Tuning a minibinder against a Bacillota transcriptional repressor

The target is a transcriptional repressor from the bacterial phylum Bacillota, and the sequence used here may be just one domain of it. Its binding site combines a helical surface with a neighboring glycine-containing loop.

Target sequence: MSETKLRYSKQRETIYDVLKNDCTHPCVDDIYTKVKQLLPDISLGTVYRNLNLLADHHRITRLDIGDGVIRFDARMDSHFHMICKQCGSIQDIVCQPAILEELINKVNEQSEHVVESAQILFHGTCLHCLKQKS

The starting design, a 93-residue minibinder: MSDRELIAEARFTIRRLRREIRRVRRKLRRLRRRLAENRANAGGSGSEEDEEEEDSLLDQIALYEYKLDEAQYQIAFLRRRIRRIRRRIRRQQ

Computed backbone of the complex, before any changes:
Amino acid sequence: MSETKLRYSKQRETIYDVLKNDCTHPCVDDIYTKVKQLLPDISLGTVYRNLNLLADHHRITRLDIGDGVIRFDARMDSHFHMICKQCGSIQDIVCQPAILEELINKVNEQSEHVVESAQILFHGTCLHCLKQKS
Amino acid sequence: MSDRELIAEARFTIRRLRREIRRVRRKLRRLRRRLAENRANAGGSGSEEDEEEEDSLLDQIALYEYKLDEAQYQIAFLRRRIRRIRRRIRRQQ
Repeated sequence: MSETKLRYSKQRETIYDVLKNDCTHPCVDDIYTKVKQLLPDISLGTVYRNLNLLADHHRITRLDIGDGVIRFDARMDSHFHMICKQCGSIQDIVCQPAILEELINKVNEQSEHVVESAQILFHGTCLHCLKQKS
Repeated sequence: MSDRELIAEARFTIRRLRREIRRVRRKLRRLRRRLAENRANAGGSGSEEDEEEEDSLLDQIALYEYKLDEAQYQIAFLRRRIRRIRRRIRRQQ
């Protein structure tokens, strides 16, 4: 069955707008807290349902950094993530899309296996923490 | 806290989360049956009351799906933590 176009929903667009304007890569509870300020009667279940609908329709992505927390990201261009070792913030790393493809190709040249995909999470120091030297 | 105590704590938490997953899965099965029944009863109606009941059931299902996903994410994290600690112990041998 082909995927149906996503109908307009005031609730869903409010949730999307909250996420789009939040550069912190928020978890579901963070999104719910902000959305509830705008839509006081909304339930956590409704927020999660709409986040999943948005993700399933490729308007947002799910983000897992291995810390046991479910996060979402409204940024749809090709990018990676970095965890700042100093402050713990999650930063976007914008790179050319071909970098991941080239990495996989190089691994396959040397591997007995066939590697089909990769997920990359960087660790380092964000610009903010670099500026706070002492 | 010793490495053995950290592993024991993580294992205890995983057992608690597995019990929670079982409870959540039972609730989800009941809610999904309720949804199917509601859709069958409303087959020719489409009234505002039928739509409100469906929306309420969908919201409840989504809440429990979130609880399930969260528990599963936490278990995966704890299993990775246990593996790291076990590797540390082996390096000390």

The binder lays its second helix across target residues V28, L44, Y48 and R49 and on toward the target loop from G66 to I70. Every structure and every effect on binding described here is computed, not measured. Each variant is made from the best design so far, called the working design.

The first substitution is Y66F. Binder Y66 sits against target V28, L44, Y48 and I70, a largely hydrophobic patch. The variant is predicted to bind about as well as the start, which remains the working design. Phenylalanine touches the same residues, suggesting that the ring matters more than its hydroxyl.

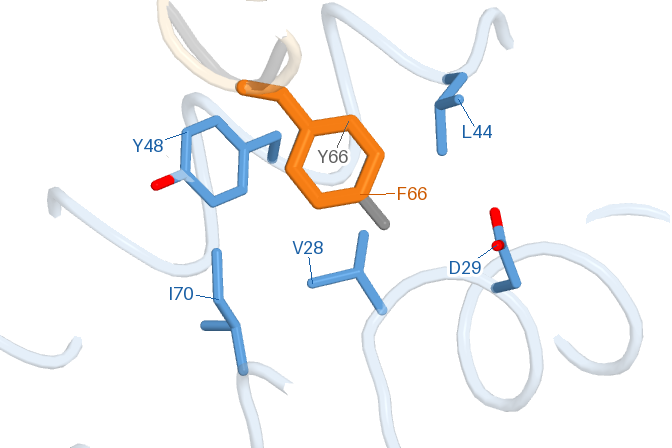
Y66F beside target V28, L44, Y48 and I70, with the old side chain in gray, the new one in orange and target residues in blue. These views use one predicted model apiece and draw its polar contacts as dashes; the text counts only contacts that most of the models share.

L58W/L63A changes two binder leucines: L58 rests on target R49, and L63 on target L44. The pair is expected to reduce affinity and is dropped. The binder can no longer be placed reliably on the target. Tryptophan may be too bulky, or alanine too small, but their effects cannot be separated.

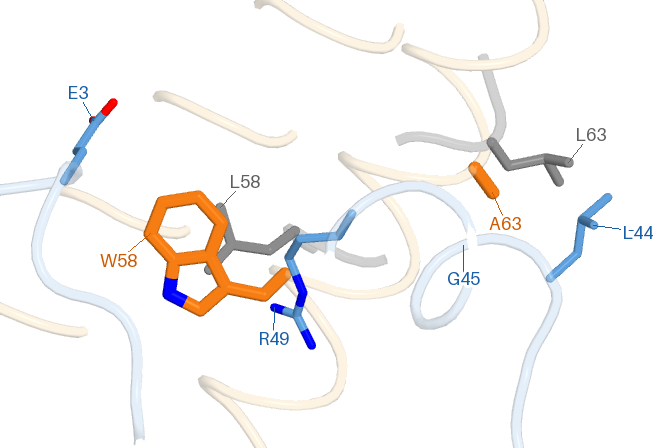
L58W/L63A with target L44, G45 and R49.

Y73V replaces a tyrosine that lies against target D64, G68 and I70. This variant is predicted to bind better and becomes the working design. The valine nestles against target G68 and V69. Because glycine leaves the loop's backbone exposed, a compact hydrophobic side chain may fit there more closely than a large ring.

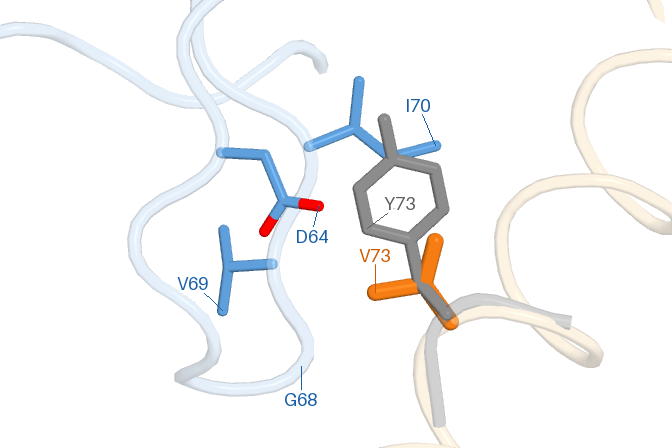
Y73V with target D64, G68, V69 and I70.

D55E/L58Q alters two neighbors of target R49, which binder D55 grazes and L58 leans on. Predicted affinity is essentially unchanged, and neither substitution is kept. The glutamate finds no lasting partner and the glutamine only brushes the arginine, so the leucine's contact looks dispensable.

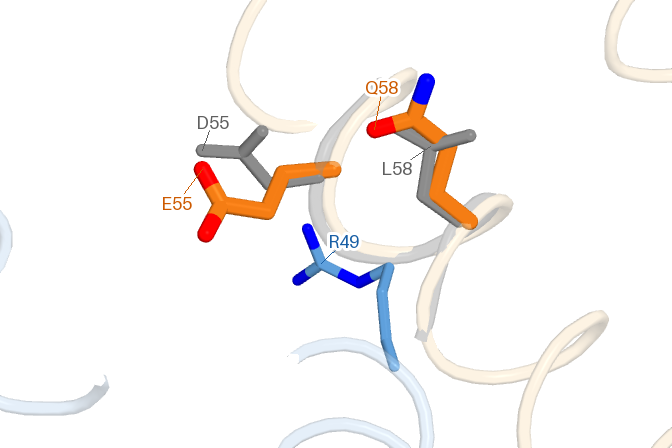
D55E/L58Q with target R49.

E65V/D69E centers on target Y48, which binder E65 touches lightly and D69 engages through a hydrogen bond. The variant is far inferior by the score and is discarded. No dependable model of the complex emerges. Glutamate keeps aspartate's charge, but its extra carbon could misplace the hydrogen bond, and valine at 65 could also weaken the helix.

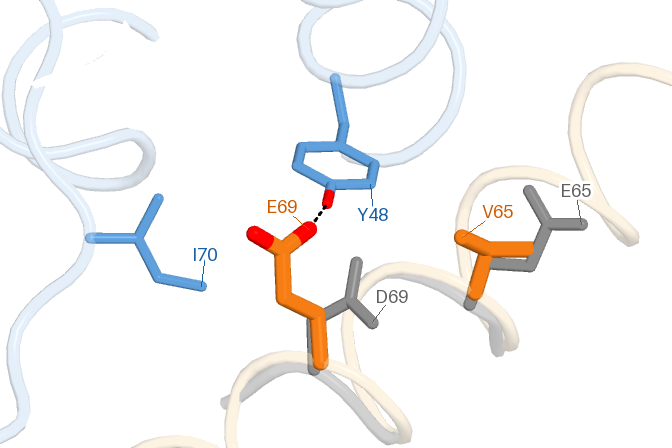
E65V/D69E with target Y48 and I70.

In Q74T/R80Y, the outgoing glutamine skims target G68, while the arginine donates a hydrogen bond to the backbone of target G66. The result is expected to be a much weaker binder, so the working design stands. Its position on the target is uncertain. Losing arginine's long reach is one plausible cause, and threonine's modest helix propensity is another.

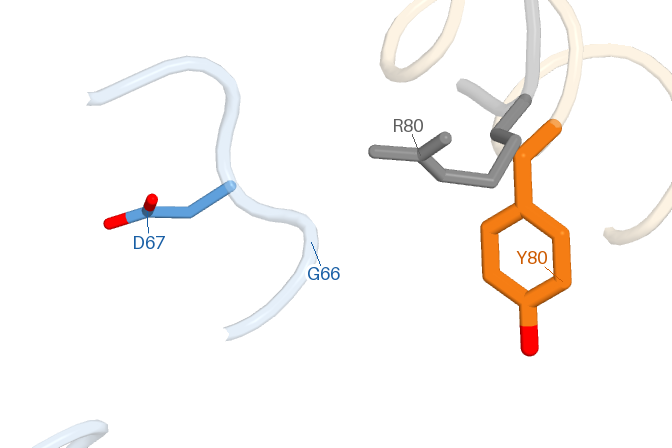
R80Y with target G66 and D67.

Y66K/Q74A changes the ring that covers target V28, L44, Y48 and I70, along with the glutamine at the edge of target G68. It is predicted to bind far worse and is set aside. There is no trustworthy pose to inspect, but putting a charged lysine on a hydrophobic patch seems likelier to hurt than trimming a marginal glutamine.

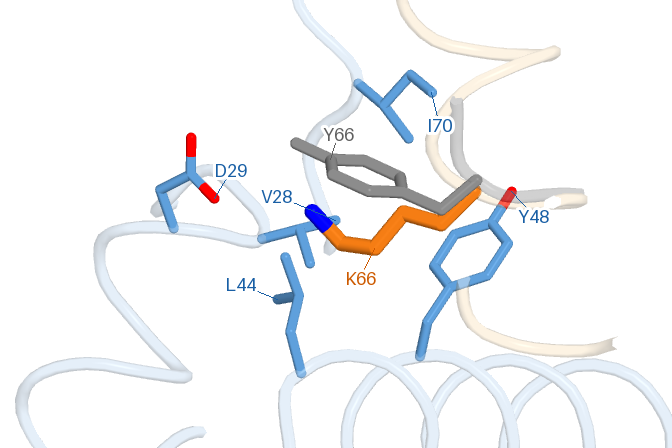
Y66K, laid onto the earlier design's pose, with target V28, L44, Y48 and I70.

A42V/F77Y pairs an alanine in the binder's first helix, which has no stable target contact, with a phenylalanine lying on target D67 and G68. The variant is about level by the score and is not adopted. Tyrosine covers the same loop residues, and the valine stays out of contact. Binder L58 loses target R49 and binder V73 loses target V69, apparently at little net cost.

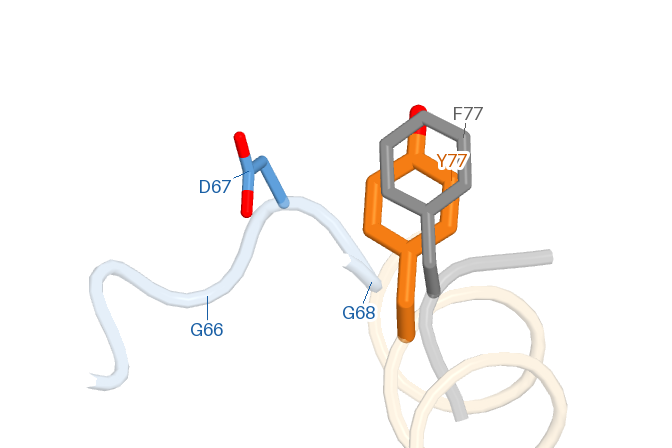
F77Y with target G66, D67 and G68.

Y66T/D69P replaces both the binder's ring on the hydrophobic patch and its hydrogen bond partner for target Y48. These substitutions are expected to reduce affinity sharply and are left behind. No convincing bound arrangement is found. Threonine probably covers too little of the patch, and proline, which lacks a backbone amide hydrogen, may break the helix.

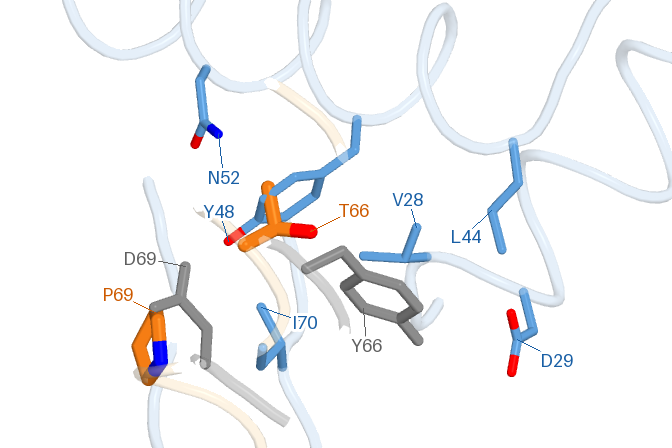
Y66T/D69P, laid onto the earlier design's pose, with target V28, L44, Y48 and I70.

Next is L68R/Q74Y. Binder L68 makes no consistent contact with the target, and Q74 only just reaches target G68. The variant is superior by the score, and both substitutions join Y73V in the working design. The new tyrosine settles onto target G68, while the arginine has no regular partner. A flat ring on exposed backbone is an appealing explanation, though replacing a leucine with a charged residue outside the interface may also help.

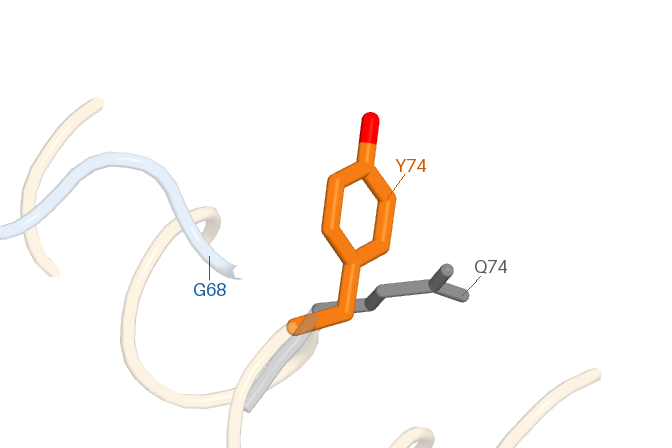
Q74Y with target G68.

D69R/Y74Q reverses the charge of the aspartate that bonds to and rests against target Y48, and removes the new ring from target G68. A much weaker binder is expected, and the working design is unchanged. The arginine turns to target I70 and the backbone of target G68, while the glutamine holds no contact. Binder Y66 and V73 both lose target I70, and V73 also loses target V69. Binder D55 gains a salt bridge to target R49 and binder Y66 meets target D29, but these apparently cannot offset the losses at target Y48 and the loop.

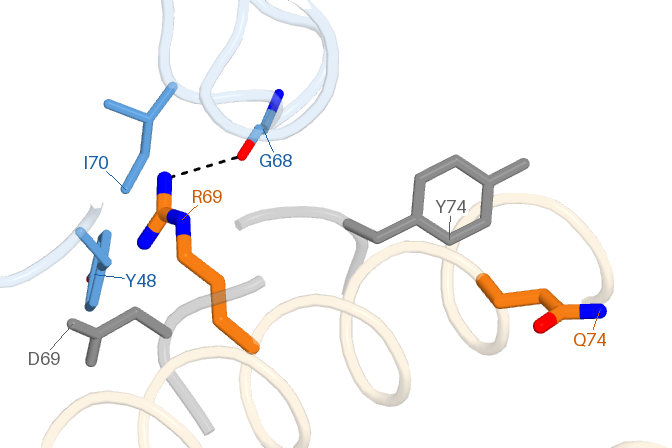
D69R/Y74Q with target Y48, G68 and I70.

A62I/R80L changes an alanine tucked against target G45 and R49, plus the arginine, which in this working design only grazes target G66. The variant is predicted to bind much worse and is rejected. Its placement is unresolved. A branched isoleucine may not fit where the two proteins come so close, although the loss of the arginine could contribute.

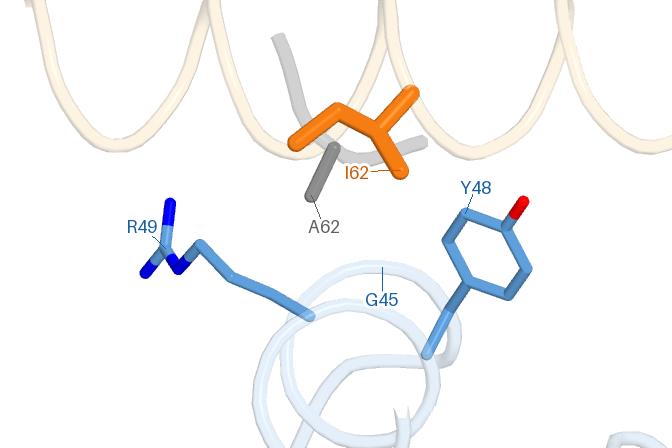
A62I with target G45, Y48 and R49.

D55K/F77S involves the aspartate at the fringe of target R49 and the ring on target D67 and G68. It is inferior by the score and goes no further. The lysine finds no steady partner, the serine merely skims the loop, and binder Y74 loses target G68. Reduced coverage of the loop is the likely cost, perhaps with some repulsion between the lysine and target R49.

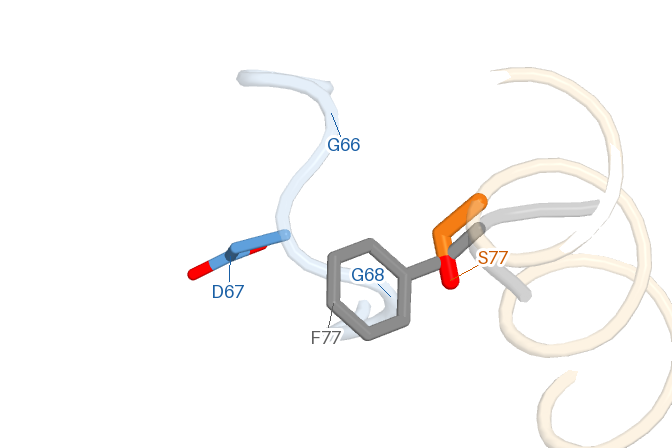
F77S with target G66, D67 and G68.

In D59S/A62G, the original aspartate sits against target T46, hydrogen bonds to it and forms a salt bridge with target R49. The alanine contacts target G45 and R49. The pair is expected to enhance affinity and enters the working design. Serine hydrogen bonds to target S43, and glycine lightly touches target G45, Y48 and R49. Binder E65 now rests on target Y48, while binder L63 leaves target L44. Smaller side chains may let the helix seat itself more favorably, enough to outweigh a lost salt bridge, but neither substitution can be credited alone.

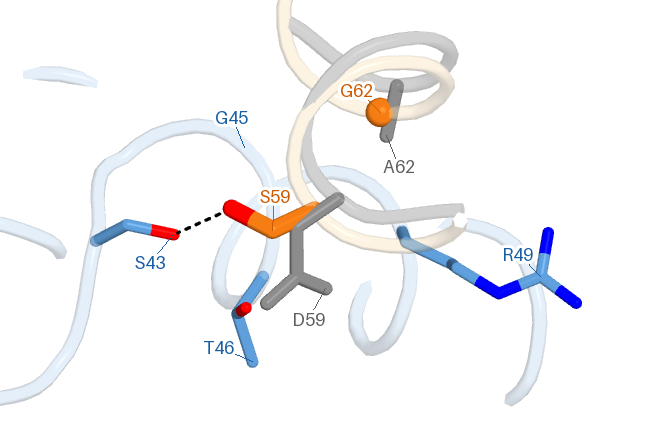
D59S/A62G with target S43, G45, T46 and R49.

Y66F/D69N removes the hydroxyl from the ring on the hydrophobic patch and the charge from the aspartate bonded to target Y48. The variant is predicted to bind far worse and is not retained. Phenylalanine keeps the ring's contacts and asparagine keeps the hydrogen bond, but binder positions 65 and 69 no longer press against target Y48. Since Y66F alone is neutral in the starting design, suspicion falls on D69N. These modest contact changes do not fully explain so large a drop.

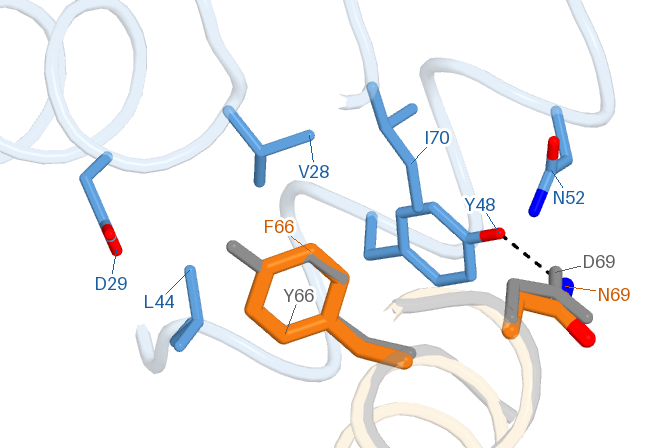
Y66F/D69N with target V28, L44, Y48, N52 and I70.

D69K/E70L replaces the same partner of target Y48, together with a glutamate that lies near the similarly charged target D29. It is expected to be a far weaker binder and is not carried forward. The complex cannot be modelled with confidence. Any relief of repulsion at binder position 70 is probably overwhelmed by the charge reversal at 69, though the leucine is never tested alone.

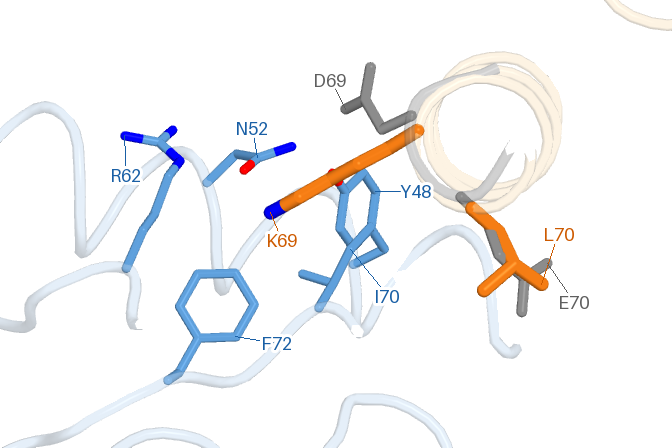
D69K/E70L, laid onto the earlier design's pose, with target Y48, N52, R62, I70 and F72.

The best design overall carries D59S/A62G/L68R/Y73V/Q74Y. It is predicted to bind far better than the start, and its interface is modelled with confidence.

Final sequence: MSDRELIAEARFTIRRLRREIRRVRRKLRRLRRRLAENRANAGGSGSEEDEEEEDSLLSQIGLYEYKRDEAQVYIAFLRRRIRRIRRRIRRQQ

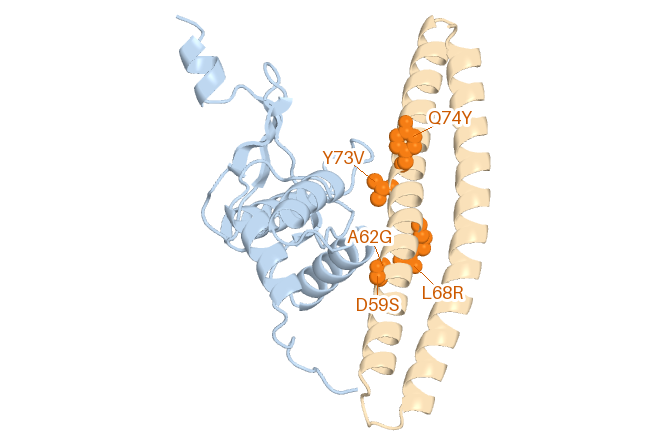
The whole final complex, with the target in pale blue, the binder in pale orange and side chains that differ from the start as orange spheres.

For this target, the predictions favor a helix anchored by an aromatic ring at binder position 66, covering target V28, L44, Y48 and I70, and an aspartate at 69, hydrogen bonded to target Y48. Every variant that replaces this aspartate fares far worse, although each also carries a second substitution. Binder E65 adds further contact with target Y48.

Along the target loop, the predictions favor a compact valine at binder position 73, phenylalanine or tyrosine at 77, and an arginine at 80 that can reach the backbone of target G66. Tyrosine at 74 is favored together with arginine at 68, though neither is among the main contacts of the final complex. Near target S43 and G45, the preference is for small residues, with serine at binder position 59 paired with glycine at 62.

Judging from paired substitutions, the things to avoid are bulk at binder position 62, the loss of the ring at 66 or 77, and any replacement of the aspartate at 69, even one as conservative as glutamate or asparagine.